Client: The target is the CRISPR system Cmr subunit Cmr5, from Thermaceae.

Target sequence: MRTRSQVWAQKAYEKVREAAKGEGRGEYRDMALKLPVLVRQAGLSQALAFVDSRGKEAHKALGNDLAQVLGYRDLRELAEAAREAELLQYLRLTREVLAAAEWFKRFAQALIEE

Starting nanobody sequence: EVQLLESGGGEVQPGGSLRLSCAASGFTFRRDLMSWYRQAPGKQREWVSTILTEAFIRYAESVKGRFTISRDNAKNTLYLQMSSLRAEDTAVYYCAKAEGPFATSDSDVESWGQGTLVTVKP

Folding the sequences together gives this model.
């Protein structure tokens, strides 16, 4: 039986592997590398809003892929959950987003070249 | 079509070393998780090790410290350096293209090689 983190790793691997085939792979990689530090430094809600505000579709695709790995329809639904969460739920969501984002970063570094 | 061809098997004395190779073709090798499995006589095939990059390597507990997995993406080749070999390491060793980073069962393998026999004399 796989842990929740292992399930997220499997799904993140699949998303990053597909993203690596696309023309926006560099921008996808850039966002994947930045997201964990954005969440740690700016907090969950601000980090998600930052990703959602990007003009490049590959940056938004990273956010949507991460949201889907965590069981949300897309980034907007995840961001809404973050805005509506009470303190304990917000902290749990922050830890979950960070854990998933670290898998995206790891696989982006492995699968996507500059 | 995916092809995986193992080589480097043979007979060794206990404590000896062997290096297995797996030549890969038919897919984008550098993007895929690669694994070694082994099947001892009369036993089920078991997972040995998986690599994606030097920063993501996993080993079965029974081989940690004795086996080293590596890959050369320029040559599309997977390696298994085996040292401190024991009689219980006697098995057919299979190169495998794994489905995911924590895959360990036979059903989690997308493609298999033909196998190469390693015999450690008692």
């Amino acid at each position: 039986m796989r842990t929740r983190s292992q399930v997220w790793a499997q799904k993140a691997y699949e998303k990053v592997r597909e993203a690596a085939k696309g023309e926006g792979r560099g921008e996808y990689r850039d966002m994947a590398l930045k997201l964990p530090v954005l969440v740690r430094q700016a907090g969950l809600s601000q980090a998600l809003a930052f990703v959602d505000s990007r003009g490049k579709e590959a940056h938004k695709a990273l956010g949507n892929d991460l949201a889907q790995v965590l069981g949300y329809r897309d980034l907007r639904e995840l961001a809404e959950a973050a805005r509506e969460a009470e303190l304990l739920q917000y902290l749990r969501l922050t830890r979950e987003v960070l854990a998933a984002a670290e898998w995206f970063k790891r696989f982006a570094q492995a699968l996507i070249e500059e | 079509e995916v092809q995986l061809l193992e080589s480097g098997g043979g007979e060794v004395q206990p404590g000896g070393s062997l290096r297995l190779s797996c030549a890969a073709s038919g897919f984008t090798f550098r993007r895929d998780l690669m694994s070694w499995y082994r099947q001892a006589p009369g036993k089920q095939r078991e997972w040995v090790s998986t690599i994606l990059t030097e920063a993501f390597i996993r080993y079965a507990e029974s081989v940690k410290g004795r086996f080293t997995i590596s890959r050369d993406n320029a040559k599309n080749t997977l390696y298994l350096q085996m040292s401190s070999l024991r009689a219980e390491d006697t098995a057919v060793y299979y190169c495998a293209k794994a489905e995911g980073p924590f895959a360990t069962s036979d059903s989690d393998v997308e493609s298999w090689g033909q196998g190469t026999l390693v015999t450690v004399k008692p």

Consultant: The structures and binding effects are all predictions from computer-modelled interfaces, not measurements.

Client: The first step is G100T in the binder's CDR3, numbering sequentially along each chain. What happens?

Consultant: It underperforms the starting design in silico. Gly100 only grazes the target's Gln10, and the threonine variant has no reliable placement, so contacts cannot explain the loss. The loop may need glycine's backbone freedom. The starting design remains the parent sequence.

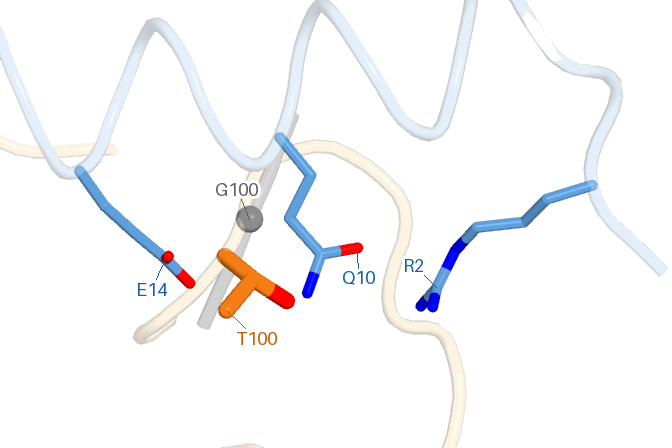
G100T near target Arg2, Gln10 and Glu14, with the old side chain in gray, the new one in orange and target residues in blue. Each close-up shows one of several predicted models, with close polar atoms joined by dashes; only those that persist from model to model count as bonds in the text.

Client: What about R31Y in CDR1?

Consultant: This mutation is predicted to stabilize the complex. Arg31 hydrogen-bonds through its backbone to the target's Tyr13. Tyr31 keeps that bond and also rests against target Ala20 and Lys21. The ring probably suits alanine's methyl group and lysine's hydrocarbon stem, while removing a positive charge from a basic neighborhood. R31Y enters the parent sequence.

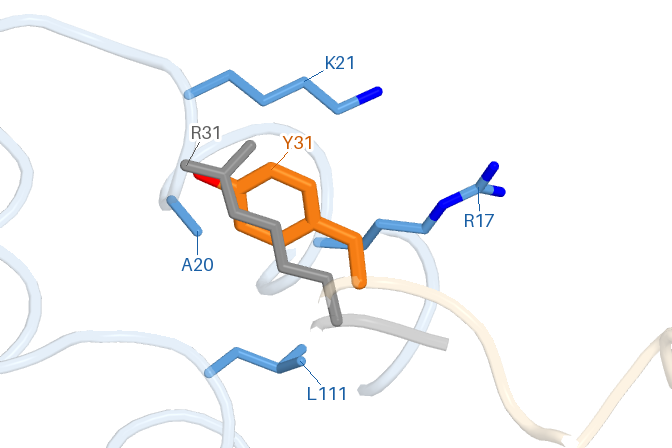
R31Y beside target Arg17, Ala20, Lys21 and Leu111.

Client: How does T53Y in CDR2 fare together with F102Y in CDR3?

Consultant: The pair underperforms badly in silico and is dropped. In the parent, Thr53 touches target Ala110, while Phe102 lies against target Gln6, Ala9 and Trp103. The variant's pose is uncertain. Extra bulk at 53 or a poorly accommodated hydroxyl at 102 could be responsible, but the effects cannot be separated.

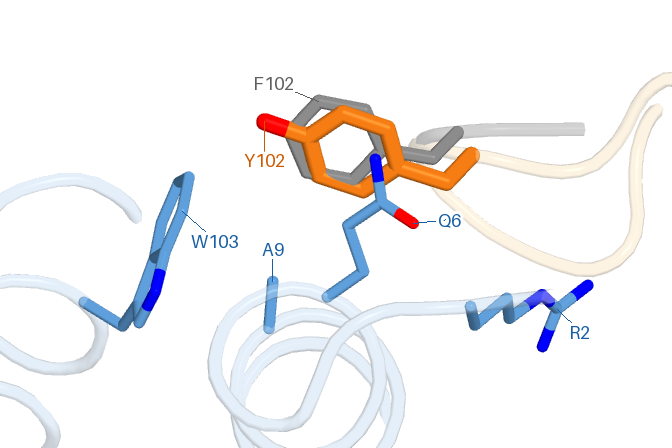
F102Y with target Arg2, Gln6, Ala9 and Trp103.

Client: And methionine at both positions, T53M and F102M?

Consultant: That is predicted to destabilize the complex, so the parent stays. Without a dependable pose, it is unclear whether the contacts with target Ala110 and Trp103 survive. Flexible methionines may fit less neatly than a compact threonine and a flat ring, though neither mutation can be blamed alone.

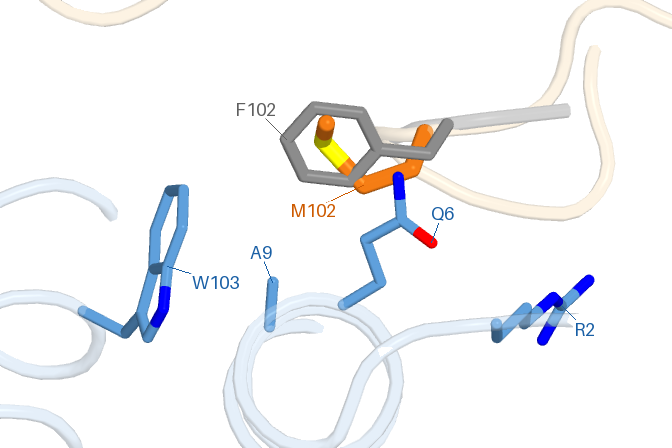
F102M near target Gln6, Ala9 and Trp103.

Client: What comes of Y31D with P101N?

Consultant: A large destabilization is predicted, and neither is kept. Tyr31 had covered target Ala20 and Lys21, and CDR3's Pro101 had nestled among target Ala9, Gln10, Tyr13 and Phe107. The variant cannot be placed with confidence. Replacing both rings with small polar groups plausibly sacrifices nonpolar packing.

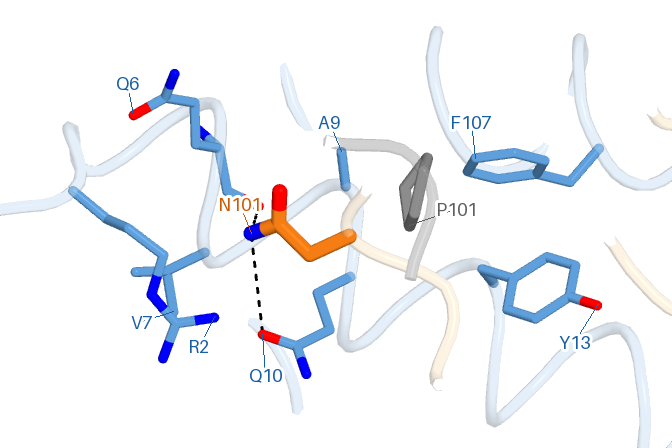
P101N among target Ala9, Gln10, Tyr13 and Phe107.

Client: The next step is A55S in CDR2. How does it compare?

Consultant: It performs about the same in silico. Both residues hydrogen-bond to target Arg106 through the binder's backbone, which may be why an added hydroxyl matters little. The parent sequence keeps Ala55.

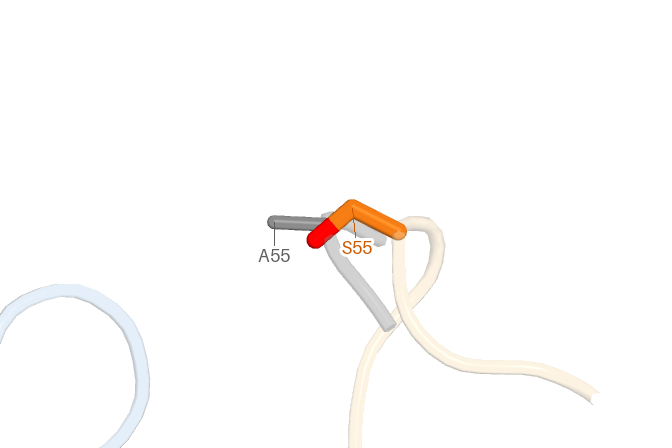
A55S, with no target residue close enough to be drawn.

Client: What do F56Q and F102D do together?

Consultant: They are predicted to destabilize the complex severely and are discarded. CDR2's Phe56 had leaned on target Arg106 and Phe107, and Phe102 on the patch around target Trp103. No trustworthy pose emerges for the variant. Losing aromatic surface is a likely cause, although each mutation's share is unknown.

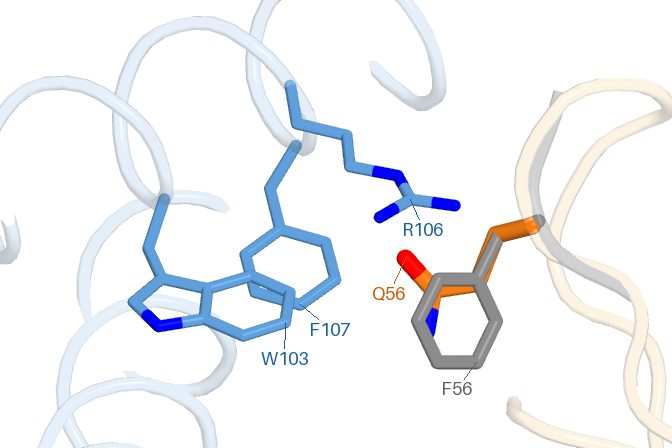
F56Q, with the variant laid onto the earlier design's pose, near target Trp103, Arg106 and Phe107.

Client: And P101V on its own?

Consultant: It is roughly level with the parent in silico. Valine keeps proline's packing against target Gln10 and Tyr13 and adds a backbone hydrogen bond to Gln10, but loses touch with target Ala9 and Phe107. Elsewhere, binder Tyr31 reaches target Arg17, while binder Asp108 loses its salt bridge to target Arg2. These changes seem to cancel, and Pro101 stays.

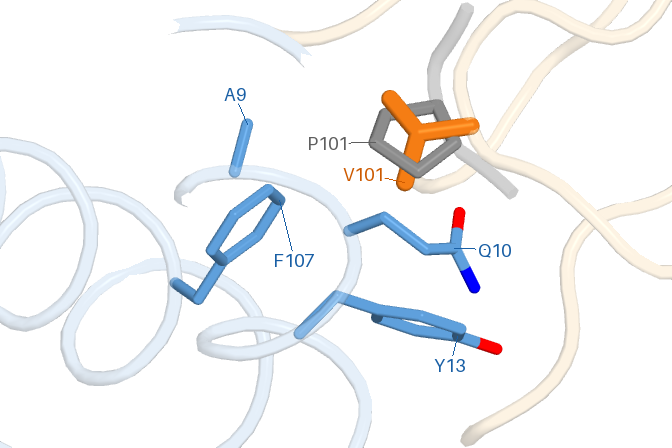
P101V against target Ala9, Gln10, Tyr13 and Phe107.

Client: Suppose F56L is combined with G100T?

Consultant: That variant underperforms by a wide margin in silico and is set aside. Its pose is too doubtful to show what replaces Phe56's contacts with target Arg106 and Phe107, or Gly100's light touch on target Gln10. G100T alone cost less, which hints that leucine is a poor substitute for the ring, though that comparison involves a different parent.

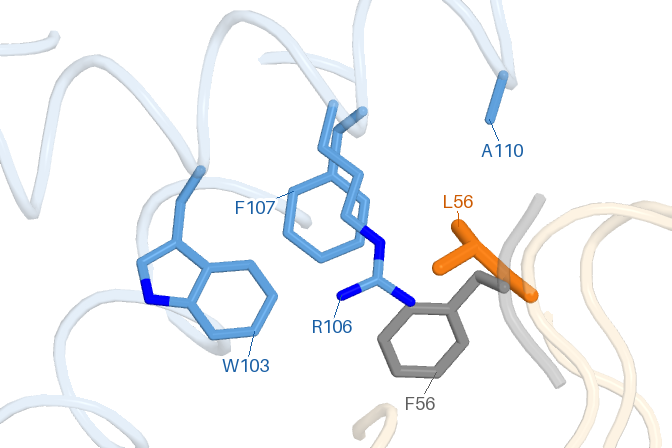
F56L beside target Trp103, Arg106, Phe107 and Ala110.

Client: What is the prediction for P101Q?

Consultant: It is expected to destabilize the complex strongly, so proline remains. No reliable arrangement shows how glutamine would sit. Since valine is tolerated, the site beside target Tyr13 and Phe107 probably prefers a compact, nonpolar side chain to a longer, polar one.

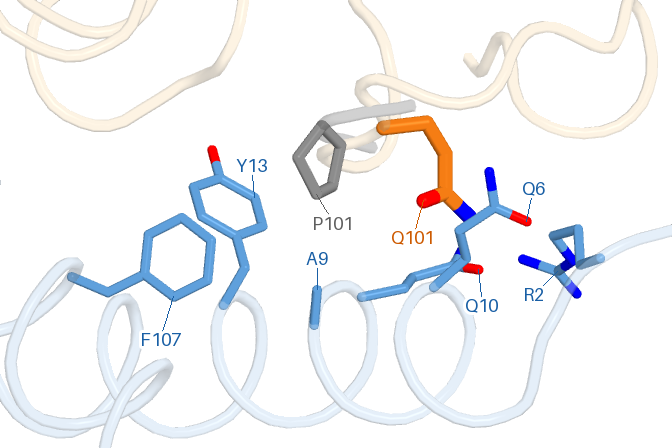
P101Q among target Gln6, Ala9, Gln10, Tyr13 and Phe107.

Client: Back in CDR1, how does Y31K do?

Consultant: It underperforms in silico. Tyrosine's packing against target Ala20 and Lys21 and its backbone bond to target Tyr13 disappear, and lysine merely brushes target Tyr13 and Leu111. Hydrogen bonds from binder Arg30 to target Leu111 and from binder Glu99 to target Gln10 also go. Like the original arginine, lysine seems less suited to this basic patch than a neutral ring. Tyr31 is retained.

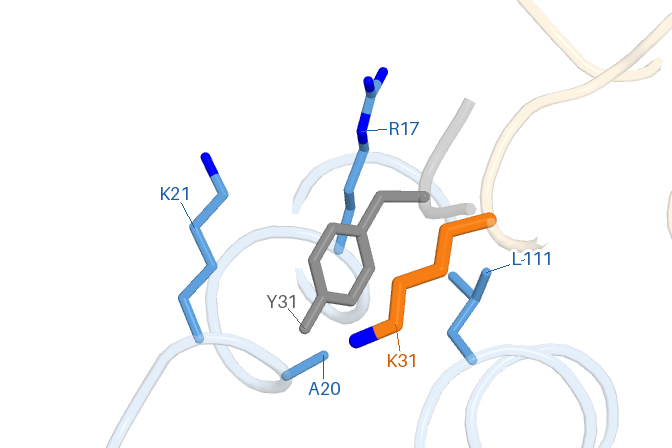
Y31K near target Arg17, Ala20, Lys21 and Leu111.

Client: And the neighboring mutation, D32Y?

Consultant: It greatly outperforms the parent in silico. Asp32 formed a salt bridge with target Arg17, whereas Tyr32 packs against that arginine. Binder Tyr31 now meets Arg17 too, while giving up target Ala20. An exposed salt bridge often earns little because both charges are already well hydrated. A ring may offer broader contact and perhaps a cation–π interaction. D32Y joins R31Y in the parent sequence.

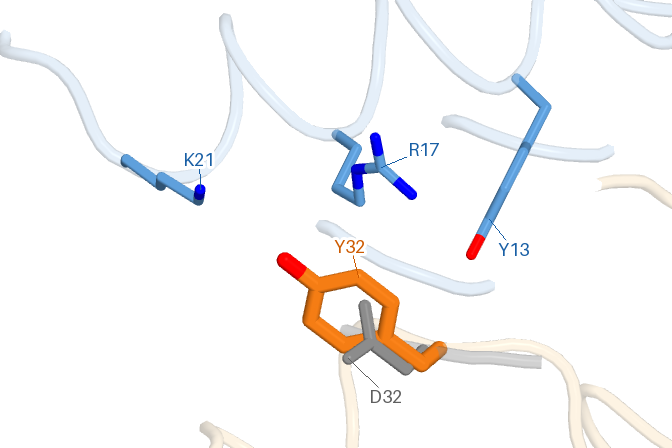
D32Y with target Tyr13, Arg17 and Lys21.

Client: What does F102L do on that background?

Consultant: It is predicted to destabilize the complex. Leucine still touches target Gln6, Ala9 and Trp103, but other contacts lapse: the backbone bonds from binder Ala55 to target Arg106 and from binder Glu99 to target Gln10, and a contact between binder Phe56 and target Trp103. The larger, flat ring may help seat both CDR2 and CDR3. Phe102 stays.

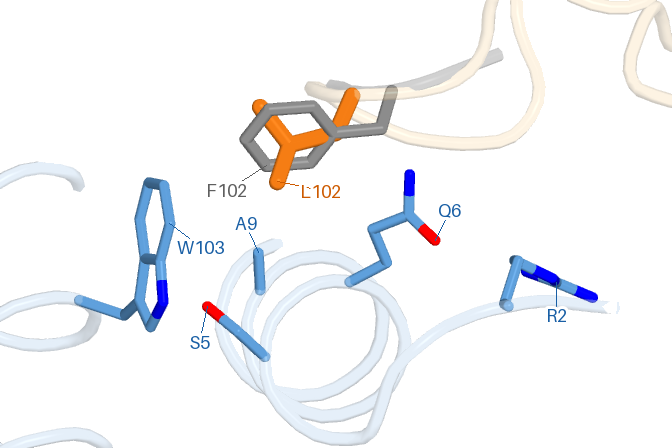
F102L beside target Ser5, Gln6, Ala9 and Trp103.

Client: This step pairs L33M in CDR1 with A55S. What is the result?

Consultant: The pair outperforms the parent in silico. Met33 keeps leucine's backbone bond and packing with target Tyr13 and also reaches target Phe107, while binder Tyr31 regains target Ala20. Ser55 preserves the backbone bond to target Arg106. Because A55S alone was neutral on an earlier parent, methionine's longer reach is the likelier explanation. Both mutations are carried forward.

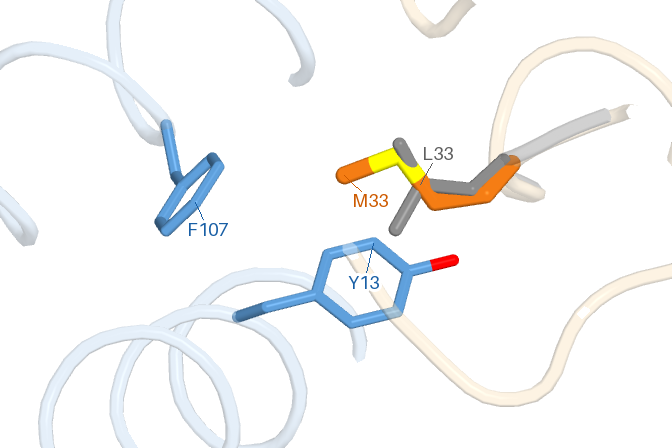
L33M next to target Tyr13 and Phe107.

Client: How about Y32I?

Consultant: The prediction is a large destabilization, so Tyr32 remains. Isoleucine also lies against target Arg17, and the contacts alone do not explain the drop. Taken with the aspartate result, it suggests that this arginine favors an aromatic face over either a negative charge or aliphatic bulk.

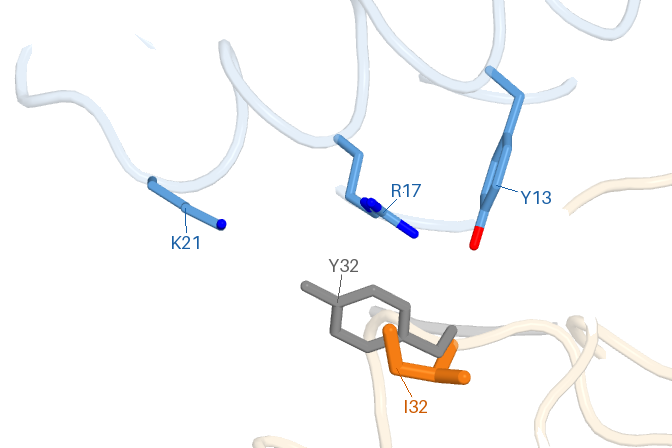
Y32I near target Tyr13, Arg17 and Lys21.

Client: What happens with A98S in CDR3?

Consultant: Predicted stability is essentially unchanged. Neither alanine nor serine makes lasting contact with the target, consistent with a small change outside the binding surface. The parent sequence keeps Ala98.

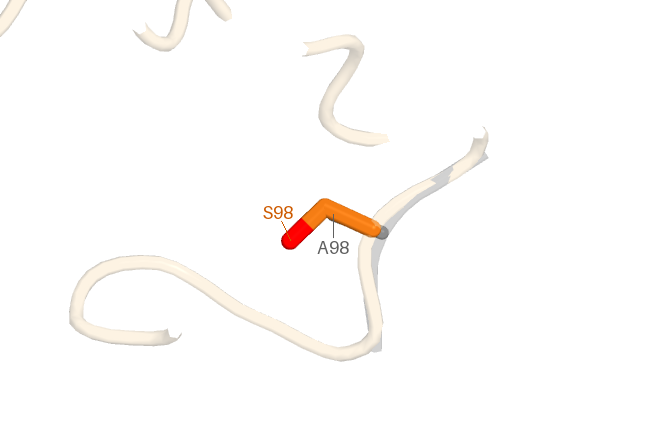
A98S, with no target residue near enough to appear.

Client: And G100T together with P101V?

Consultant: The combination underperforms in silico and is not adopted. Gly100 skimmed target Gln10 and Tyr13, and Thr100 only skims target Arg2 and Gln10. Val101 again trades proline's contacts with target Ala9 and Phe107 for a backbone bond to Gln10. A new salt bridge from binder Glu99 to target Arg17 is evidently not enough. The earlier single mutations point to threonine as the probable liability.

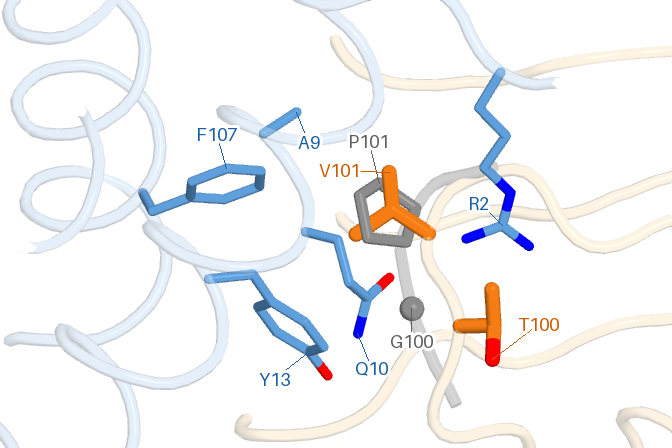
P101V and G100T with target Arg2, Ala9, Gln10, Tyr13 and Phe107.

Client: What if G100T comes with E110D, also in the binder's CDR3?

Consultant: That is predicted to destabilize the complex sharply, and the parent stands. Thr100 presses more closely on target Gln10 than glycine did, but binder Glu99 loses its backbone bond to that residue. Binder position 110 has no persistent target contact with either side chain. Threonine may distort the loop, yet the contacts do not account for so large a loss, and E110D's own effect is unknown.

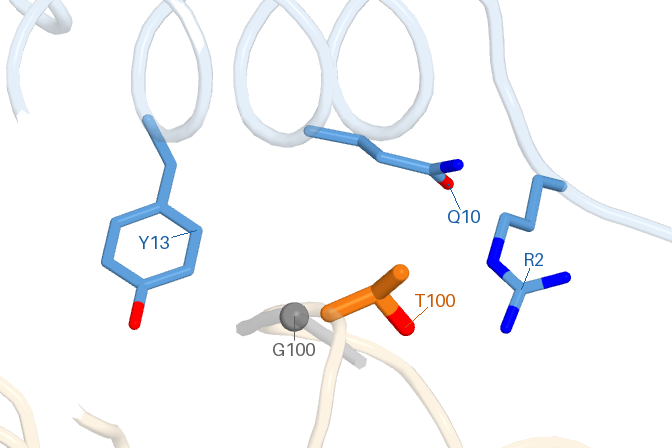
G100T beside target Arg2, Gln10 and Tyr13.

Client: How does L52I in CDR2 compare?

Consultant: It underperforms heavily in silico, so Leu52 is kept. Leucine spans target Phe107 and Leu111, while isoleucine retains only Phe107, and binder Met33 loses its own contact with that ring. The two side chains are the same size, so branching closer to the backbone probably upsets this hydrophobic cluster.

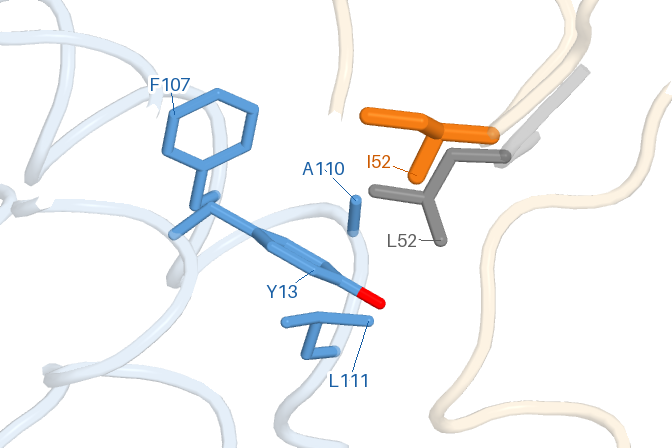
L52I among target Tyr13, Phe107, Ala110 and Leu111.

Client: Which design is best overall?

Consultant: The one carrying R31Y, D32Y, L33M and A55S. It far outperforms the starting design in silico, and its interface is predicted with moderate confidence.

Final sequence: EVQLLESGGGEVQPGGSLRLSCAASGFTFRYYMMSWYRQAPGKQREWVSTILTESFIRYAESVKGRFTISRDNAKNTLYLQMSSLRAEDTAVYYCAKAEGPFATSDSDVESWGQGTLVTVKP

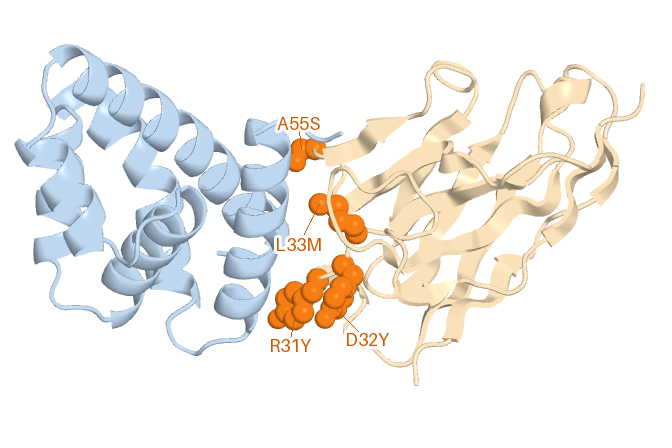
The whole final complex, with the target in pale blue, the binder in pale orange and side chains that differ from the start as orange spheres.

Client: So what does this target want from a binder?

Consultant: The predictions favor aromatic and well-fitted nonpolar side chains across its helices. In CDR1, that means tyrosines at 31 and 32 against target Arg17, Ala20 and Lys21, and probably methionine at 33 to span target Tyr13 and Phe107. They also favor leucine at 52 against target Phe107 and Leu111, a compact proline or valine at 101 beside target Gln10 and Tyr13, and phenylalanine at 102 by target Trp103. Glycine is preferred to threonine at 100.

Binder Thr53 and Phe56, which meet target Ala110 and Arg106, seem worth keeping, though the evidence comes only from paired mutations. Modelled polar links from binder Arg30, Ser55, Glu99 and Asp108 complete the interface, and either alanine or serine serves at 55 and 98.

The predictions argue against a positive charge at 31, aspartate or isoleucine at 32, isoleucine at 52, a long polar side chain at 101, and giving up the ring at 102.